A nanobody against a Bifidobacteriaceae toxin, one step at a time

The starting design was a 118-residue nanobody that met its target, a Bifidobacteriaceae toxin (possibly one domain of it), through the CDR3 loop. All structures and effects on binding here came from computation rather than experiment.

Target sequence: MNIFPSALKHGITPEQSVYVVEHALKIYELDNDPLKLLYLGADDKGTLLEVIATQTKYGHTIIHSMKMRTQYKKLLNTKRR

Starting nanobody: EVQLVESGGGLVQPGGSLRLSCTASGMSGSIVTIGWYRQAPGNQRELAATISSGGTIKYADSVKGRFTISRDKNTVYLQMNSLKPEDTAVYYCHLFERERRRELEQYWGQGTQVTVSS

This is the structural model for those sequences.
């Protein structure tokens, strides 16, 4: 898993971001050329994060990571049918 | 509930071959991608091979030409030839399932150990 500098600007470590990608609670496809995914979940200490990854020539690459915004927290409480 | 059942791991000499299989069951949506990630001790989990529902295949550079992924419905296979000690890892089946138009679910298998040692 590659991590771009843009994923570090909100103080989230690479380890936090990778944990969320691997253990995400919800995953949304934001775009499909190139494929871009929004991962919503908690890191290993329980902090809710939003993480964006996209496919690059270096493989699946984390490009954005920050504490989860309130609008996305509601999605974690919704059971899918 | 979604279950991923892996098999086919084991101990093999360098230059040998193994075939992994993974069967997905219990899905409520459709497969987007299914495949294999691997994790050696002390390393991050990394892509080995995936295949999409449309048949698009991706390999890590380190396995190209040696590994072949194939799919039969909900079962994915990884043929691993010309195995090297650096291929030693736990191999995890990985599934992206589409739940809604833009919403995916991610599932991991329990992992199967592959050890390449003389």
């Amino acid at each position: 898993m590659n991590i771009f500098p843009s994923a570090l600007k909100h103080g989230i470590t690479p380890e936090q971001s990778v944990y969320v990608v691997e253990h995400a609670l919800k995953i949304y496809e934001l775009d499909n050329d190139p494929l871009k995914l929004l991962y919503l979940g908690a890191d290993d200490k329980g902090t809710l994060l939003e993480v964006i990854a996209t496919q690059t020539k270096y493989g699946h690459t984390i490009i954005h990571s920050m504490k989860m915004r309130t609008q996305y927290k509601k999605l974690l409480n919704t059971k899918r049918r | 509930e979604v279950q991923l059942v892996e098999s086919g791991g084991g101990l093999v000499q360098p230059g040998g071959s193994l075939r992994l299989s993974c069967t997905a069951s219990g899905m409520s949506g459709s497969i987007v991608t299914i495949g294999w990630y691997r994790q050696a001790p002390g390393n991050q989990r990394e892509l080995a091979a995936t295949i999409s529902s449309g048949g698009t295949i991706k390999y890590a550079d380190s396995v190209k030409g040696r590994f072949t992924i194939s799919r039969d419905k909900n079962t994915v296979y990884l043929q691993m030839n010309s195995l090297k000690p650096e291929d030693t890892a736990v191999y995890y089946c990985h599934l992206f399932e589409r739940e809604r138009r833009r919403e995916l679910e991610q599932y991991w298998g329990q992992g199967t150990q592959v050890t390449v040692s003389s």

Numbering is sequential along each chain, without an antibody scheme. CDR3 lay along a toxin strand, with backbone hydrogen bonds from nanobody Arg102 to toxin Glu29 and from Leu104 to toxin Ile27. Arg98 and Glu103 formed salt bridges with the toxin's Glu29 and Lys26, respectively. Phe96 rested on toxin Ile27, Leu37 and Tyr39, while Gln106 hydrogen-bonded to the backbone of the toxin's helical Val21 and Glu22.

Each step was compared with the parent sequence, meaning the best design up to that point. All replacements were in the nanobody, and in CDR3 unless noted.

1. E103A was predicted to be neutral. Glu103 had paired with toxin Lys26 and leaned against Tyr28, whereas alanine kept only the Tyr28 contact. The salt bridge apparently contributed little, as is common when charges are exposed to water. The parent sequence kept Glu103.

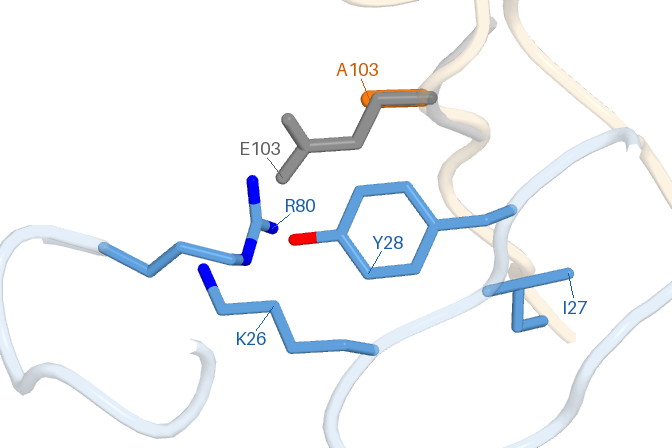
E103A near toxin Lys26, Ile27 and Tyr28, with the old side chain gray, the new one orange and toxin residues blue. The close-ups each come from a single predicted structure, whose polar contacts are dashed; the description keeps to bonds found in a majority of the models.

2. L104F was expected to enhance affinity. Leucine had touched only toxin Ile27, while phenylalanine kept the backbone hydrogen bond and also reached Glu29 and Leu37. The larger ring probably covered this mostly hydrophobic patch more fully. Nearby, nanobody Phe96 lost its contact with Leu37, Glu105 picked up toxin Leu25 and Lys26, and Gln106 bonded to the backbone of toxin Ala24. This variant became the parent sequence.

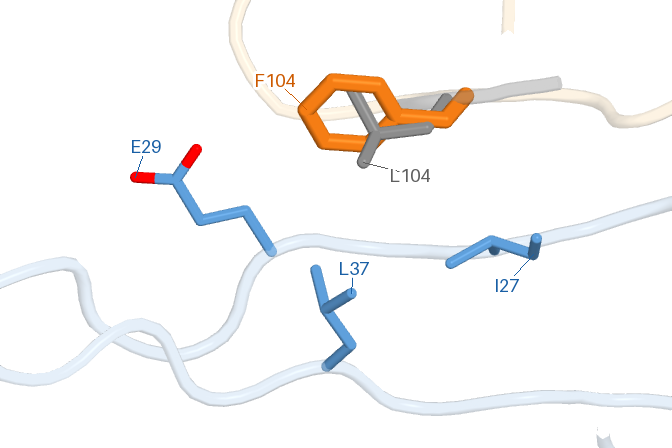
L104F beside toxin Ile27, Glu29 and Leu37.

3. R100K/R102Y left predicted affinity about the same. Neither arginine nor lysine at 100 had a steady partner. Tyr102 reproduced the arginine's backbone bond and packing with toxin Glu29, suggesting that this contact did not need a positive charge. A few peripheral contacts with toxin Leu25 and Glu22 disappeared, and the pair was not kept.

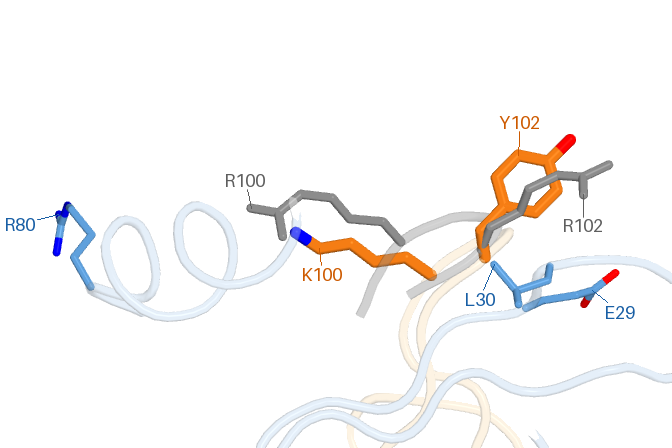
R100K/R102Y with toxin Glu29, Leu30 and Arg80.

4. F96D was predicted to be strongly deleterious, and the complex could no longer be modelled with confidence. Phe96 had sat against toxin Ile27. Aspartate likely both removed that hydrophobic cover and put a charge beside a nonpolar surface, so phenylalanine stayed.

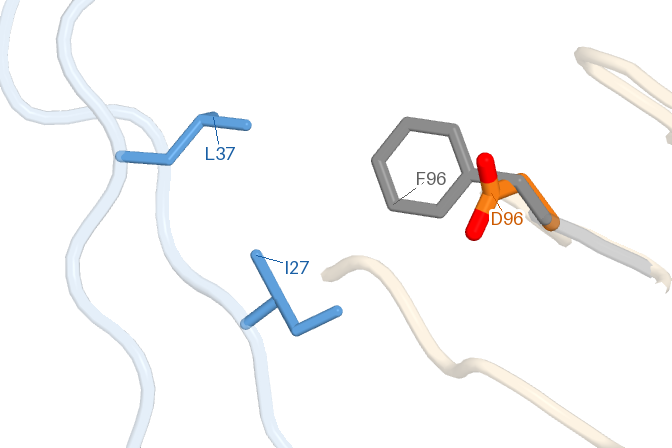
F96D laid onto the parent's pose, near toxin Ile27 and Leu37.

5. R100K, this time alone, was predicted to be neutral. Neither side chain held on to the toxin, and the only loss was a contact between framework Trp108 and toxin Glu22. One long, positive residue seemed to serve as well as the other, and Arg100 remained.

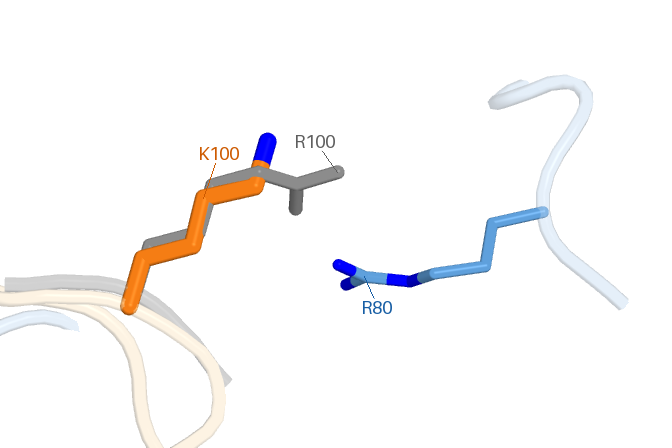
R100K near toxin Arg80.

6. E99D was expected to reduce affinity, with the binding geometry left uncertain. Glu99 had no steady toxin partner, so lost contacts did not explain the result. Holding the negative charge closer to the backbone may have disturbed the loop. The replacement was dropped.

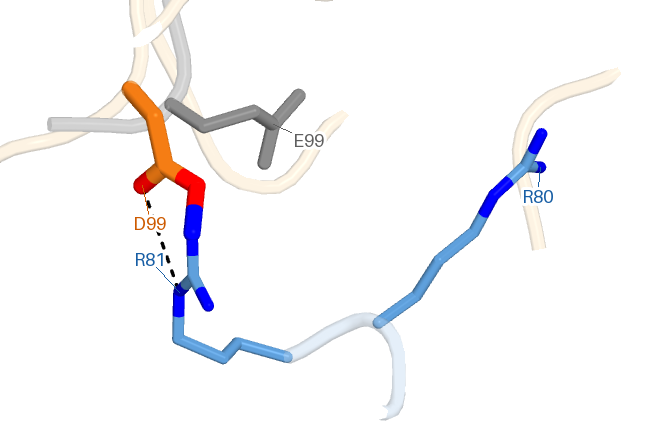
E99D near toxin Arg80 and Arg81.

7. R98Y/F104S brought a large predicted loss of affinity and no reliable model of the complex. In the parent sequence, Arg98 only grazed toxin Glu29, while Phe104 covered Ile27, Glu29 and Leu37. Trading that ring for a small polar serine was a plausible cause, but the two effects could not be separated. Neither replacement was kept.

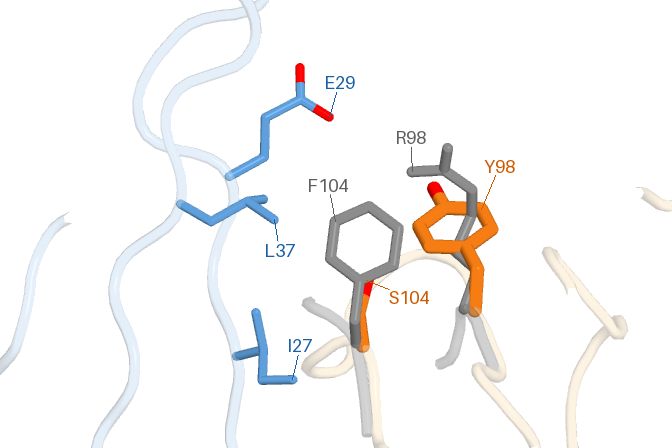
R98Y/F104S laid onto the parent's pose, with toxin Ile27, Glu29 and Leu37.

8. For F104T, the prediction was strongly deleterious, again without a trustworthy placement. Threonine is short and partly polar, and probably could not span toxin Ile27 and Leu37 as the ring had. Its tendency to form strands was evidently not enough, and Phe104 stayed.

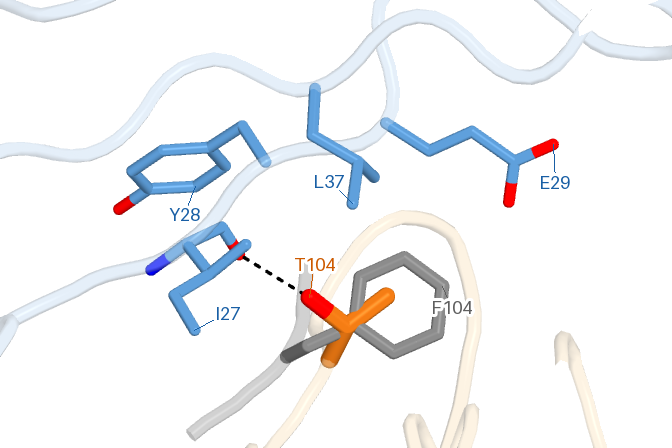
F104T with toxin Ile27, Tyr28, Glu29 and Leu37.

9. R100F was expected to reduce affinity sharply, leaving the nanobody's position in doubt. Arg100 had made no lasting toxin contact, so the interface offered no direct explanation. Since lysine was tolerated, the loop may have favored a flexible, positive residue over a hydrophobic ring here. The parent sequence was unchanged.

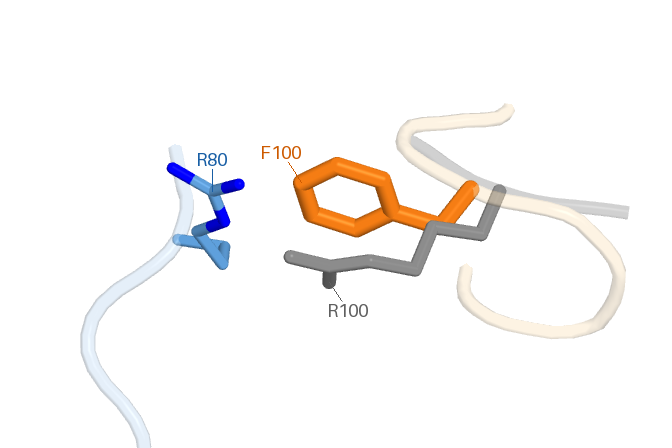
R100F near toxin Arg80.

10. F104H was predicted to be deleterious. Histidine preserved the backbone bond and the contacts with toxin Ile27 and Glu29, but did not reach Leu37. Nanobody Phe96 regained Leu37 and Arg45 touched toxin Glu22, while Arg102 stopped packing against Glu29. The smaller, more polar ring seemed a poorer match for the patch and was not adopted.

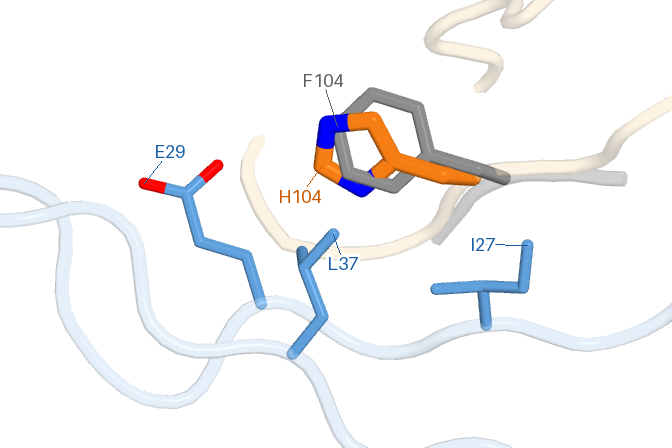
F104H beside toxin Ile27, Glu29 and Leu37.

11. K58N/R102Y was predicted to be beneficial. Position 58, in CDR2, had no steady toxin contact before or after, and Tyr102 engaged toxin Glu29 as arginine had. Phe96 recovered toxin Leu37, while Glu105 and Gln106 lost the contacts gained in step 2. These shifts did not clearly explain the gain. Neither replacement was tested alone, and R102Y had been part of a neutral pair in step 3, so the credit stayed with the combination. Both entered the parent sequence.

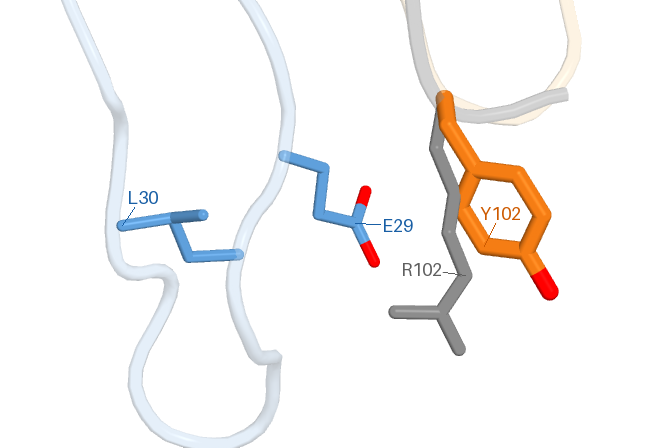
R102Y with toxin Glu29 and Leu30.

12. With E105F/Q106V, expected affinity fell steeply and no dependable arrangement emerged. Glu105 had only brushed toxin Leu25 and Ile27, but Gln106 had packed against Ile27 and bonded to the backbone of Val21 and Glu22. A valine side chain cannot make those hydrogen bonds, which may have mattered, although the new phenylalanine could also have been responsible. Both were discarded.

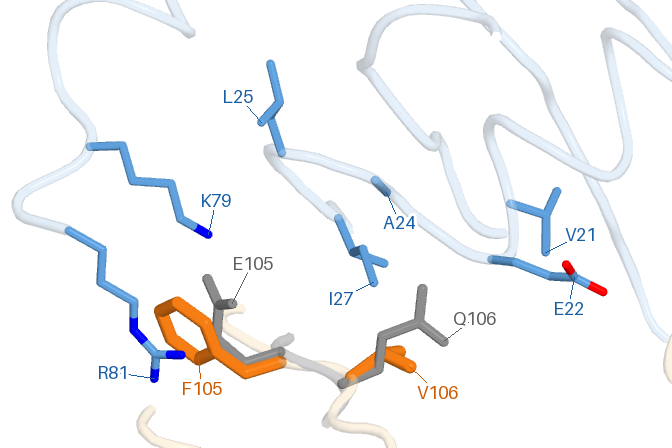
E105F/Q106V laid onto the parent's pose, with toxin Val21, Glu22, Leu25 and Ile27.

13. E97Y/R100D was predicted to be strongly deleterious. Position 97 had no steady partner in either form. Arg100's faint contact with toxin Arg80 vanished, as did the packing of nanobody Tyr102 on toxin Glu29. Such small changes hardly accounted for the size of the loss. It fitted a preference for positive charge at 100, but E97Y could equally have contributed, and the pair was set aside.

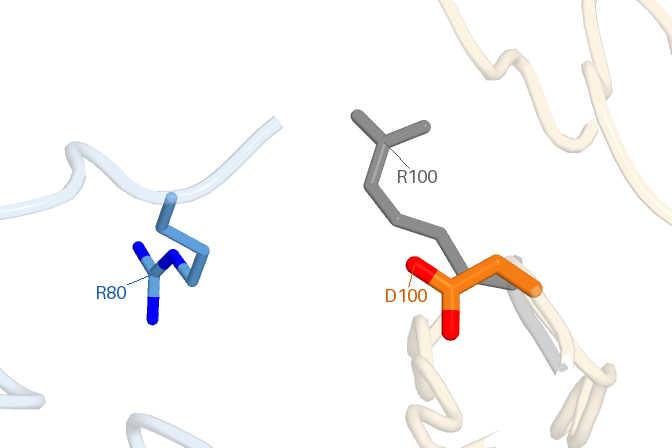
R100D near toxin Arg80.

14. Y102V/F104Y was expected to reduce affinity greatly. Both backbone bonds survived, but Val102 no longer packed against toxin Glu29. Tyr104 added a hydrogen bond to Glu29 and lost the contact with toxin Leu35 that Phe104 had by then acquired. Nanobody Arg100 and Glu105 also gained contacts with toxin Arg81 and Arg80, respectively. The lost packing may have outweighed these additions, though neither replacement could be singled out. The parent sequence stood.

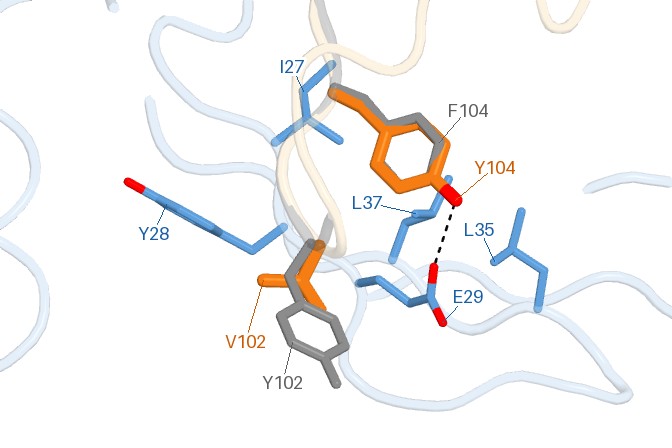
Y102V/F104Y with toxin Ile27, Glu29, Leu35 and Leu37.

15. E99I was predicted to be strongly beneficial. Like glutamate, isoleucine made no steady contact with the toxin, so the effect was presumably indirect. An uncharged, beta-branched residue may have helped CDR3 hold its extended shape, which would also fit the poor showing of aspartate, a weak strand former. Ile99 joined the parent sequence.

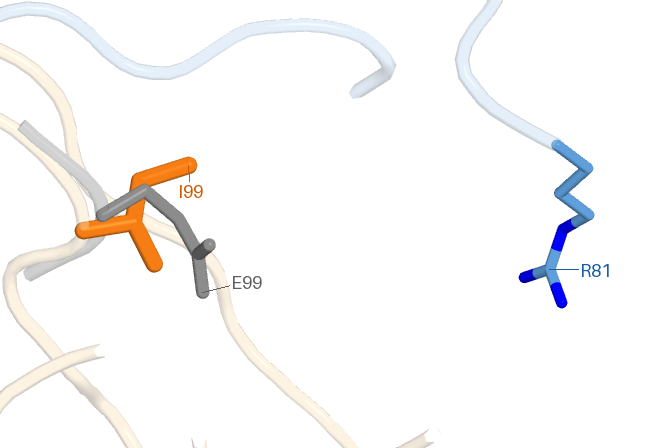
E99I near toxin Arg81.

16. R101K made no appreciable difference to predicted affinity. Both side chains merely skimmed toxin Glu29, and both carried the same charge. The parent's salt bridge between nanobody Glu105 and toxin Arg80 was lost without evident cost. Arg101 was retained.

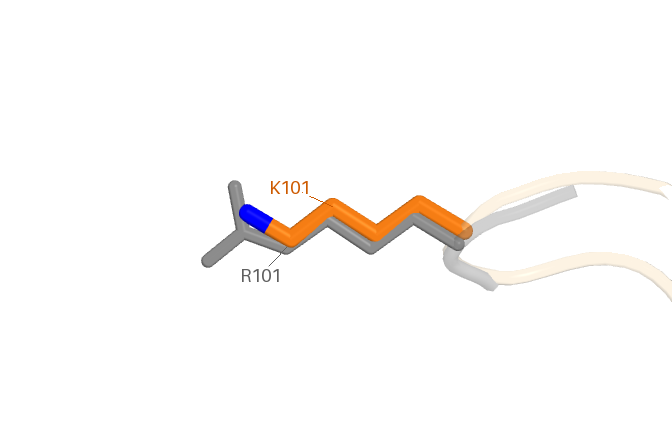
R101K, with no toxin residue close enough to be drawn.

The best design overall came from step 15 and carried K58N/E99I/R102Y/L104F. It was predicted to bind far better than the starting nanobody, and its interface was modelled with confidence.

Final nanobody: EVQLVESGGGLVQPGGSLRLSCTASGMSGSIVTIGWYRQAPGNQRELAATISSGGTINYADSVKGRFTISRDKNTVYLQMNSLKPEDTAVYYCHLFERIRRYEFEQYWGQGTQVTVSS

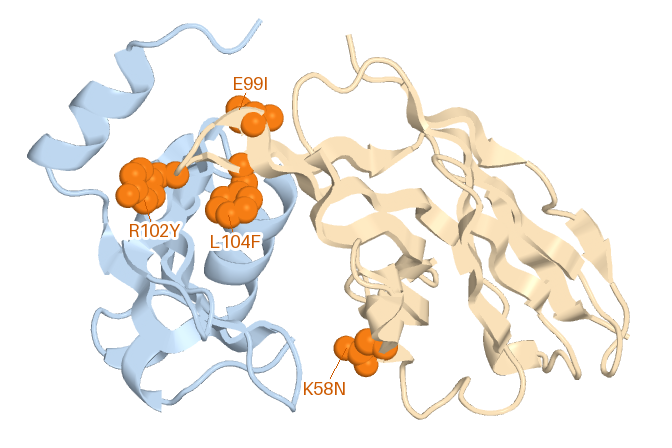
The final complex, with the toxin pale blue, the nanobody pale orange and the side chains that differ from the start as orange spheres.

Taken together, the predictions favored a CDR3 that paired with the toxin strand at Ile27 and Glu29 and covered the adjoining hydrophobic patch. Phenylalanine was the best residue tried at nanobody position 104, where it finally touched toxin Ile27, Tyr28, Glu29, Leu35 and Leu37, and Phe96 shared the cover of Ile27 and Leu37. Long or aromatic side chains, arginine or tyrosine, packed against Glu29 from position 102. Gln106 and framework Trp108 held the backbone of the toxin helix, though their individual value was not isolated. Salt bridges from Arg98, Glu103 and Glu105 lined the site, but at least the last two appeared dispensable.

Away from steady contact, the predictions favored isoleucine over an acidic residue at 99 and accepted arginine or lysine at 100 and 101. They argued against aspartate at 96 or 99, phenylalanine at 100, and smaller, more polar side chains at 104.